The target is a PadR family transcriptional regulator from Micrococcales: MTIDWVSELTRAALPRAILTVLSTQQQHGYAMLELLKRHGFERIKGGTLYPLLRRLEEQGLVGHSWEHDASGPGRKVFSLTLLGHEELERSTLAWNHMTDTLASLRTGHQDIS

The starting binder is a nanobody, numbered sequentially along its chain: QVQLVETGGGLVQAGGSLRLSCAASGNLSGVIRMGWYRQAPGKQRELVAAIFASGVTHYADSVQGRFTISRDNAKNAVYLQMNSLTPEDTAVYFCNALSYSLEDLNEKFDYWGQGTQVTVSS

Backbone model:
Amino acid sequence: MTIDWVSELTRAALPRAILTVLSTQQQHGYAMLELLKRHGFERIKGGTLYPLLRRLEEQGLVGHSWEHDASGPGRKVFSLTLLGHEELERSTLAWNHMTDTLASLRTGHQDIS
Amino acid sequence: QVQLVETGGGLVQAGGSLRLSCAASGNLSGVIRMGWYRQAPGKQRELVAAIFASGVTHYADSVQGRFTISRDNAKNAVYLQMNSLTPEDTAVYFCNALSYSLEDLNEKFDYWGQGTQVTVSS
Repeated sequence: MTIDWVSELTRAALPRAILTVLSTQQQHGYAMLELLKRHGFERIKGGTLYPLLRRLEEQGLVGHSWEHDASGPGRKVFSLTLLGHEELERSTLAWNHMTDTLASLRTGHQDIS
Repeated sequence: QVQLVETGGGLVQAGGSLRLSCAASGNLSGVIRMGWYRQAPGKQRELVAAIFASGVTHYADSVQGRFTISRDNAKNAVYLQMNSLTPEDTAVYFCNALSYSLEDLNEKFDYWGQGTQVTVSS
């Protein structure tokens, strides 16, 4: 097989992975990049992460605030919105459903409930 | 047929506490969130508290630190503990469940209870 399955699966999972990270605590973008790399997204780069974060913000799934001391420049901190929590939960249902569907095709039986 | 039934409302003095309960009849599948909304006379219905399937909770700013949402998965029930009540909390409180069809994840189901009155006297 010449299919790069890691790349294909990473592309499908990355938005959900971002929402998952933010569901536990808010994060700076660089910290999120490092956390994702440590958890199996080893090929991820800022050039992939930041445009995706912007898209998620535009969809209302991710918000941001500014973290700074009284006199310093701010750093952008990303957080999950209420809609983002809903989307994360819906994505979990979708992922589980796809897993069950693939298992059913292999067995040829309708026992996926 | 899923039916949500609220109990625990009533009349209480300012500073008092109430505990609302909501139980689902029937089998809820694909549930991503349960929660409580409230509607005061002449106002729009607003979210009070939500609990997600993951266990994550969310509260309106006006109730943060005073109200606590919890659930019992075995009983398919959700609860709202309301402390330090004020007259501004007077409203009809509605239980809500949000779910998606497992066959079509674009098909959303939004279940509502009949509501229970909470009245906080000064």

All structures and binding effects here are computed; none is measured.

## Candidate 1

The starting nanobody is the first template, and it receives I32→L in CDR1 and S54→D in CDR2. I32 rests against the target's E86, E89 and L93, while S54 hydrogen-bonds to E89. The resulting nanobody is predicted to be a looser binder than the template. L32 no longer reaches E86, and D54 trades the hydrogen bonds for a negative charge beside E89. Repulsion is a likely cost, though the two mutations are not separated. Neither is kept.

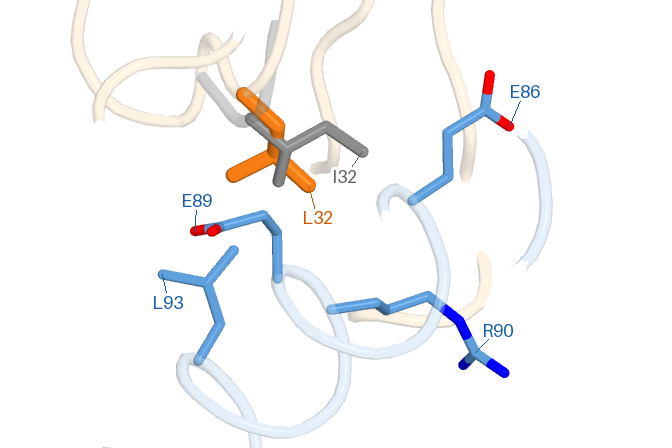
I32→L beside target E86, E89, R90 and L93, with the old side chain gray, the new one orange and the target's residues blue. Only one of the repeated predictions is pictured each time, with dashes for its possible hydrogen bonds; the text goes by what most predictions agree on, which may be fewer bonds.

## Candidate 2

I32→Q is paired with V56→T in CDR2. I32 lies on the target's E86, E89 and L93, and V56 only grazes H85. Versus the template, this candidate is predicted to bind far worse. Neither new residue can be placed reliably, so contacts offer no explanation, although both mutations make a nonpolar side chain polar.

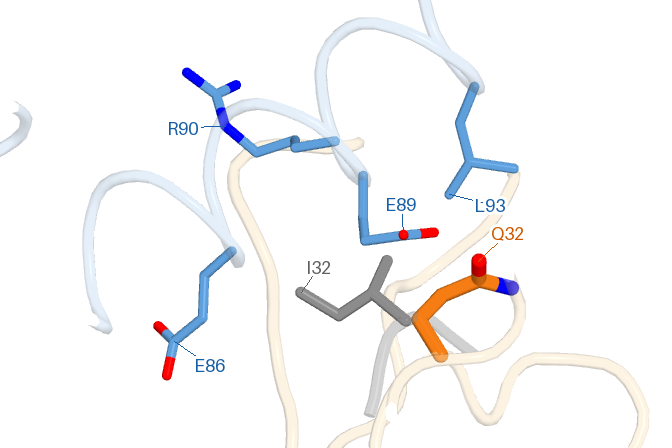
I32→Q with target E86, E89, R90 and L93.

## Candidate 3

I32→V shortens the side chain touching the target's E86, E89 and L93, and H58→K in CDR2 replaces a ring lying on L82. With these mutations, predicted affinity is essentially preserved. V32 retains E89 and L93, and K58 shifts to H85. A smaller nonpolar residue seems adequate at 32, but the template stays.

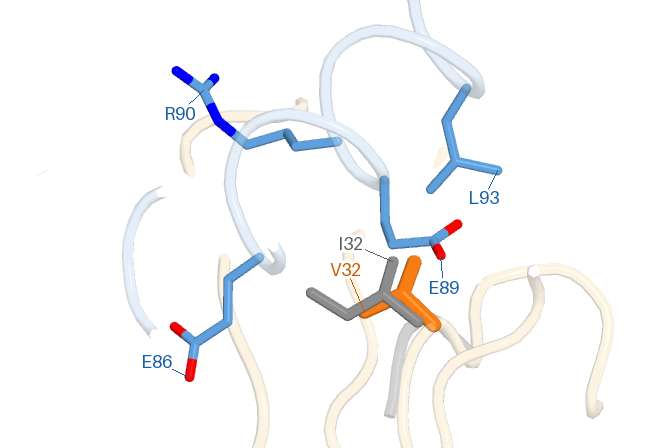
I32→V with target E86, E89, R90 and L93.

## Candidate 4

Y100→E in CDR3 removes a ring that lies against the target's R90. The result is a looser predicted binder than the template. The position of E100 is uncertain, so the cause is unclear, but an opposite charge does not appear to replace the ring.

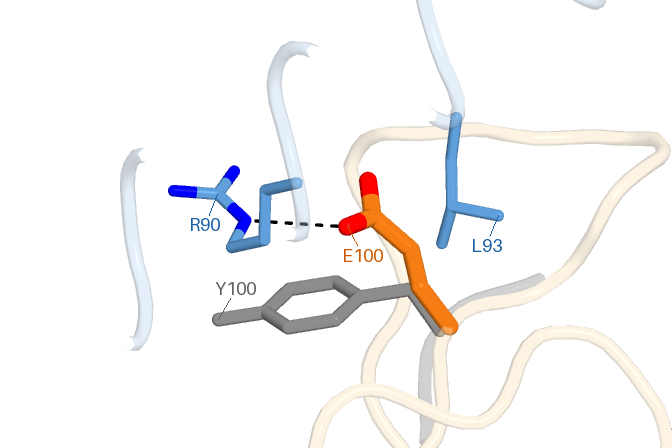
Y100→E with target R90 and L93.

## Candidate 5

Y100→F takes only the hydroxyl from the ring on the target's R90. Versus the template, it is predicted to bind about equally well. F100 still meets R90, suggesting that the ring matters more than the hydroxyl. Aromatic faces generally suit arginine's flat, charged end. The template retains tyrosine.

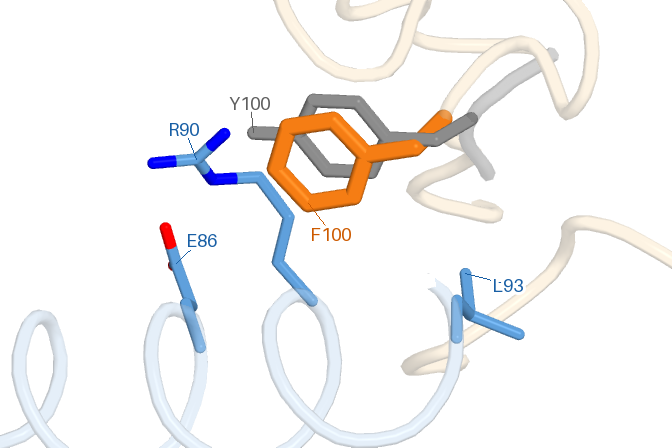
Y100→F with target E86, R90 and L93.

## Candidate 6

A53→L in CDR2 accompanies L105→M in CDR3. A53 brushes the target's E89, while L105 covers L93 and A94 and makes a backbone hydrogen bond to R90. Here predicted affinity slips. L53 only skims E89 and L93, and M105 keeps the old contacts and adds H97. The contacts do not explain the loss, and both mutations are dropped.

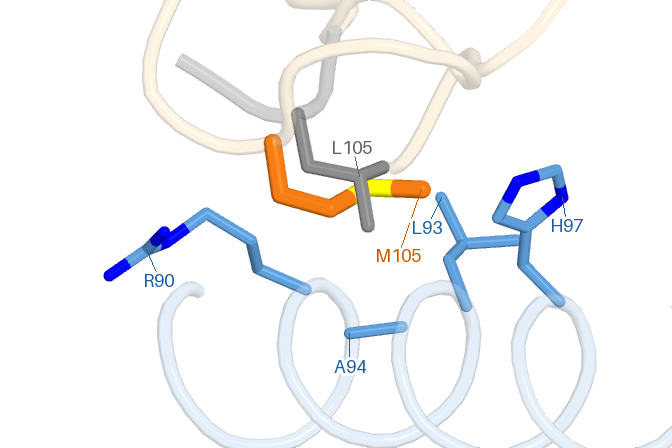
L105→M with target R90, L93, A94 and H97.

## Candidate 7

F52→V in CDR2 replaces a ring spread across the target's L82, H85, E86 and E89. The resulting nanobody is a tighter predicted binder than the template. V52 touches just H85 and E89. Nearby, binder I32 gains R90 and A53 settles onto E89, while S54 loses a hydrogen bond to E89 and L98 leaves E86. The smaller side chain may let the loops sit more comfortably against the target helix. This becomes the template.

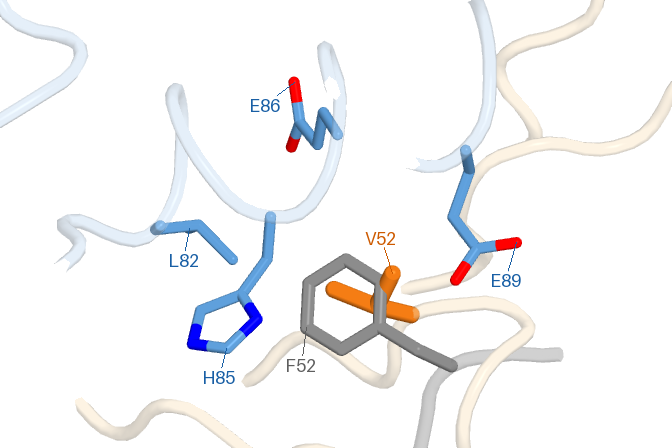
F52→V with target L82, H85, E86 and E89.

## Candidate 8

H58→F and L105→I are made together. H58 touches the target's L82, and L105 lies on L93 and A94 with its backbone bonded to R90. Versus the template, the pair is predicted to bind better. F58 spans T81, L82 and H85, and I105 adds close contact with R90 to what leucine did. Binder I32 loses R90 and L93, and V52 loses E89. Fuller nonpolar coverage at both ends of the site may explain the gain, though the credit cannot be divided. Both mutations enter the template.

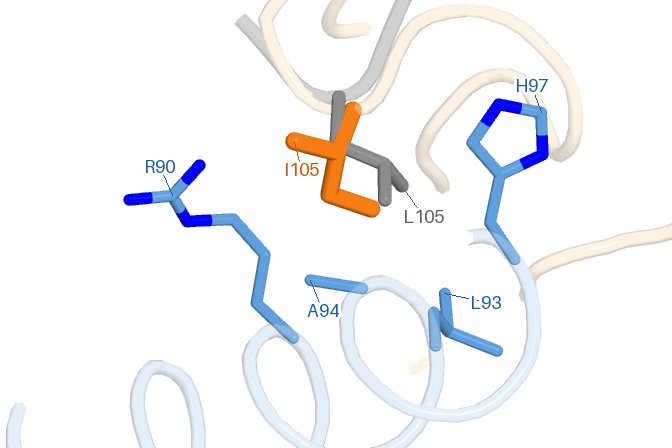
L105→I with target R90, L93, A94 and H97.

## Candidate 9

A53→I and Y100→F alter residues resting on the target's E89 and R90, respectively. Where they are made, predicted affinity holds about level. Both keep their partners. Binder I32 regains L93 and V52 regains E89, but S54 loses its backbone hydrogen bond to E89. These shifts may cancel, and the template stands.

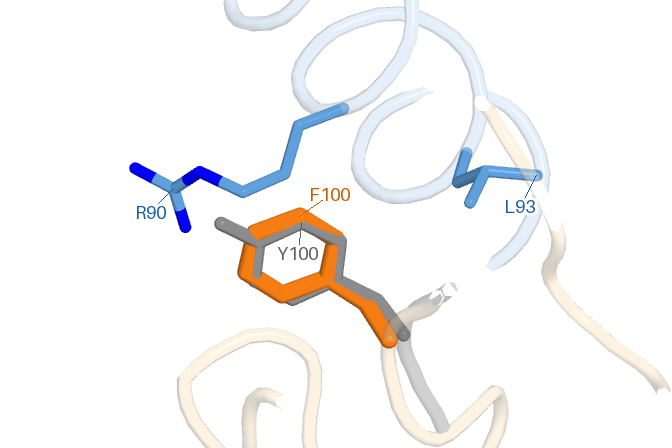
Y100→F with target R90 and L93.

## Candidate 10

S54→H is evaluated with L98→N in CDR3. The backbone of S54 hydrogen-bonds to the target's E89, and L98 touches E86 in this template. The candidate is a looser predicted binder. H54 lies against H85 and E89 and hydrogen-bonds to both, while N98 has no lasting contact. The added bonds may not repay the cost of shedding water, or the loss at 98 may outweigh them. Neither mutation is kept.

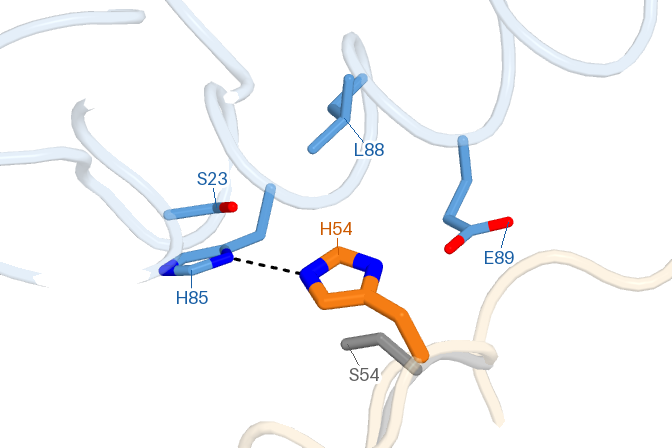
S54→H with target S23, H85, L88 and E89.

## Candidate 11

Y100→K replaces the ring on the target's R90 with a flexible, positive side chain. Versus the template, it is predicted to bind far worse. K100 finds no stable partner. Binder I32 also loses E89, L102 its backbone hydrogen bond to H97, and I105 its close fit against R90. Losing the ring and bringing like charges together probably unsettles CDR3.

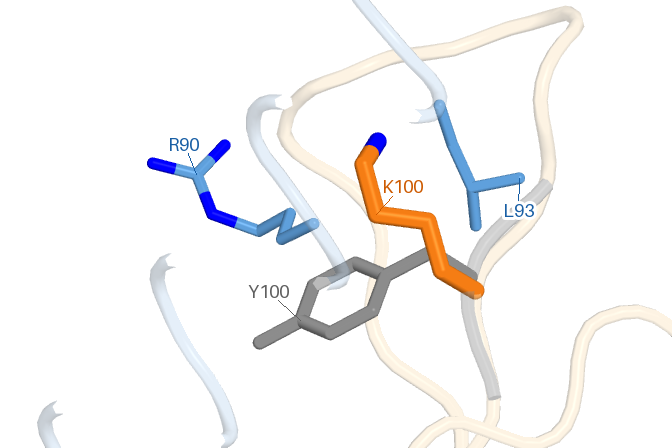
Y100→K with target R90 and L93.

## Candidate 12

S54→P comes with the reversal I105→L. S54 makes a backbone hydrogen bond to the target's E89, and I105 bonds to R90 while nestling against R90, L93 and A94. With this pair, predicted affinity falls. P54, which has no backbone NH to donate, loses steady contact. L105 keeps the hydrogen bond but no longer presses against R90. Either loss could be responsible.

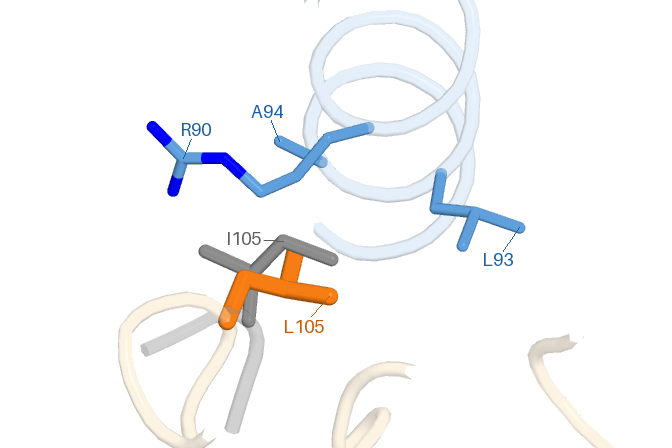
I105→L with target R90, L93 and A94.

## Candidate 13

The mutations are R33→M in CDR1 and F58→L. R33 forms a salt bridge with the target's E86, and F58 covers T81, L82 and H85. The result is a looser predicted binder than the template. M33 touches L82, H85 and E86 without a charge to pair, and L58 reaches only H85. Among other shifts, binder K108 takes up a salt bridge with E86, while A50 leaves L82. The substitute bridge apparently cannot make up for losing both the arginine and the ring.

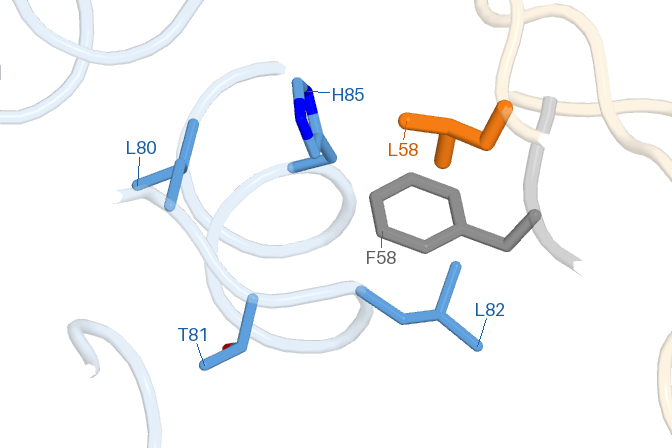
F58→L with target L80, T81, L82 and H85.

## Candidate 14

V52→F restores the starting ring where valine touches the target's H85, and Y100→F alters the residue on R90. Versus the template, this is predicted to bind worse. F52 reaches L82, H85 and E86, but binder R33, A50 and A53 lose close contact with E86, L82 and E89, respectively. F100 stays on R90. Since Y100→F alone was about neutral earlier, crowding at 52 is the likelier cause.

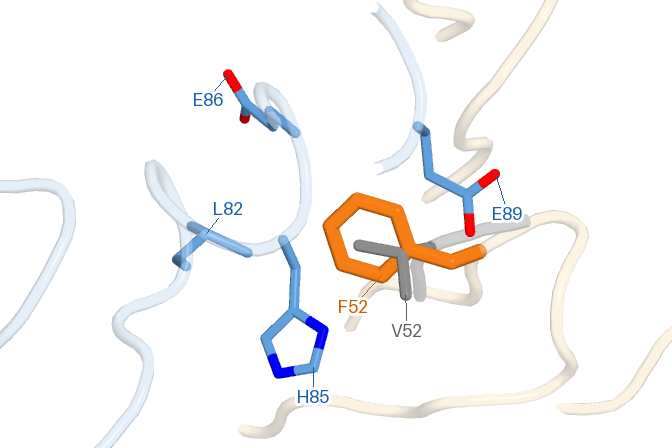
V52→F with target L82, H85, E86 and E89.

## Candidate 15

I32→V and L98→T shrink two side chains that touch the target's E86, with I32 also meeting E89. Predicted affinity is roughly preserved. V32 keeps only E89, and T98 makes no consistent contact. These contacts with E86 seem dispensable, but the template is unchanged.

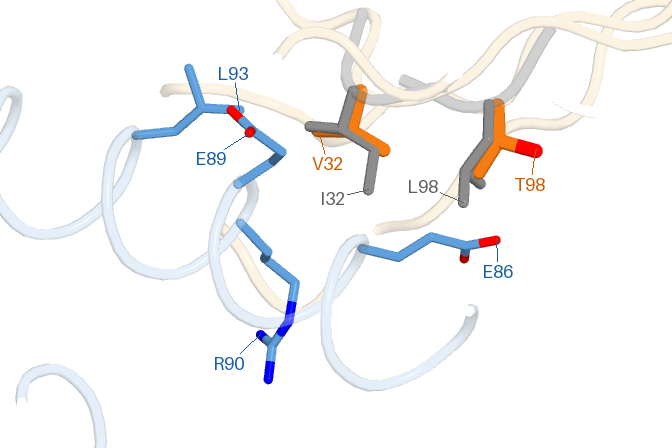
I32→V and L98→T with target E86, E89, R90 and L93.

## Candidate 16

L98→I and L102→P both fall in CDR3. L98 touches the target's E86, and L102 lies on L93 with a backbone hydrogen bond to H97. The candidate is predicted to be about as tight a binder as the template. I98 hardly reaches E86, and P102 rests on H97 without the bond. Proline's rigidity may offset the lost contacts. Neither mutation is adopted.

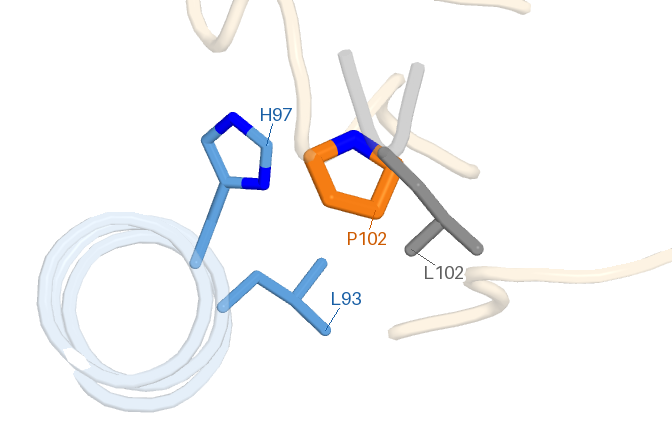
L102→P with target L93 and H97.

## Candidate 17

F58→I and Y100→L remove the ring over the target's T81, L82 and H85 and the ring on R90. Versus the template, the pair is predicted to bind far worse. I58 retains only L82. L100 still touches R90, but binder L102 and I105 lose their backbone hydrogen bonds, and K108 moves near the like-charged R90. Nonpolar character alone seems insufficient at one or both positions.

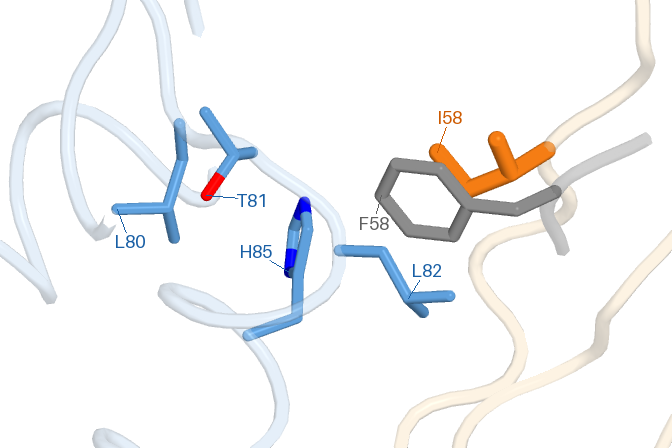
F58→I with target L80, T81, L82 and H85.

## Candidate 18

I32→V is combined with A53→R. I32 touches the target's E86 and E89, and A53 sits against E89. Where these mutations are made, predicted affinity climbs. V32 and R53 both lie on E89, and binder V52 regains it, while S54 loses its backbone hydrogen bond. I32→V appeared in two neutral pairs, which hints at R53 without isolating it. A positive charge should suit this acidic patch, though no new salt bridge is seen. Both mutations enter the template.

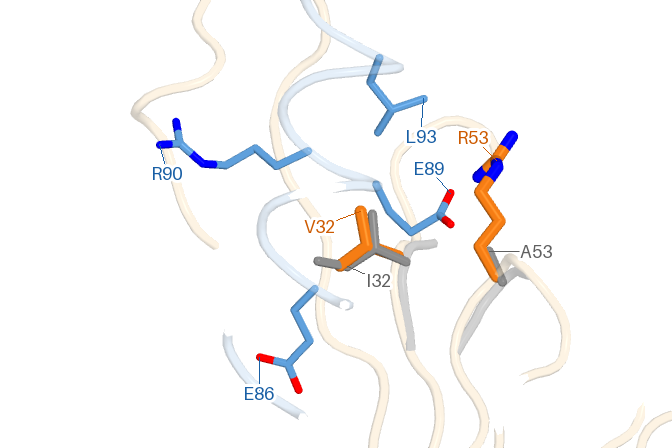
I32→V and A53→R with target E86, E89, R90 and L93.

## Candidate 19

Y100→E is paired with L102→Y. Y100 rests on the target's R90, and L102 touches L93 and hydrogen-bonds to H97 through its backbone. The resulting nanobody is predicted to be a far looser binder than the template. E100 forms a salt bridge with R90 and reaches L93, while Y102 lies on L93 and H97 without the bond. Binder S54 recovers its bond to E89, but V52 loses E89, I105 loses its close fit against R90, and K108 approaches that arginine. As with Y100→E alone, charge seems a poor substitute for the ring, though Y102 may share the cost.

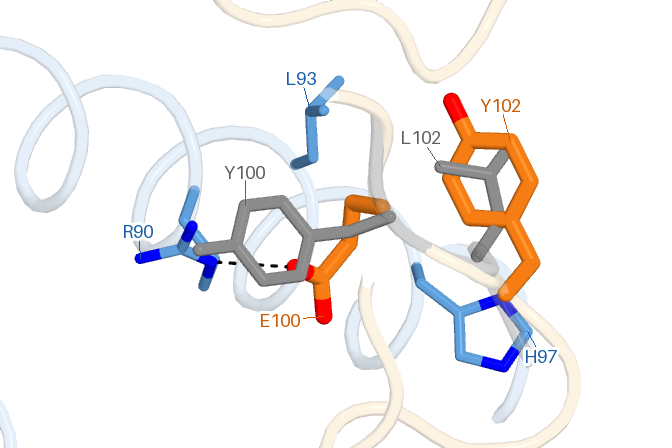
L102→Y and Y100→E with target R90, L93 and H97.

## What the predictions favor

The best design is candidate 18, carrying I32→V, F52→V, A53→R, H58→F and L105→I. It is predicted to bind far better than the starting nanobody, with a confidently modelled interface.

Its sequence is: QVQLVETGGGLVQAGGSLRLSCAASGNLSGVVRMGWYRQAPGKQRELVAAIVRSGVTFYADSVQGRFTISRDNAKNAVYLQMNSLTPEDTAVYFCNALSYSLEDINEKFDYWGQGTQVTVSS

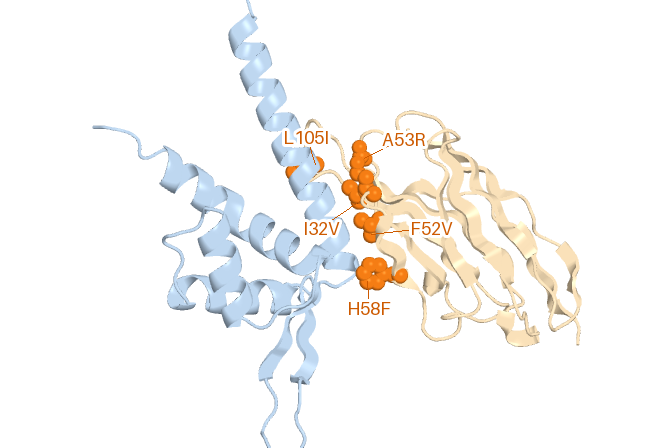
The whole final complex, with the target pale blue, the binder pale orange and side chains that differ from the start as orange spheres.

The site runs along a target helix from L82 to H97. At one end, the predictions favor an aromatic ring at binder position 58 over the target's T81, L82 and H85, with binder A50 and V56 alongside. Beside H85, binder position 52 does better with valine than with phenylalanine, despite touching less.

In the acidic middle, the favored design pairs binder R33 with the target's E86 and sets V32, V52 and R53 against E89. Further along, the target's R90 is best met by tyrosine or phenylalanine at binder position 100. Binder I105 lies against R90 and A94, and both its backbone and N106 hydrogen-bond to R90. Binder L102 covers L93 and bonds to H97, although positions 98 and 102 tolerate some change.

The predictions most clearly disfavor a charged residue at 100 and a bulky ring at 52. On evidence from paired mutations, they also argue against an acid or proline at 54, polar residues at 32 and 56, losing R33, and aliphatic replacements for the rings at 58 and 100.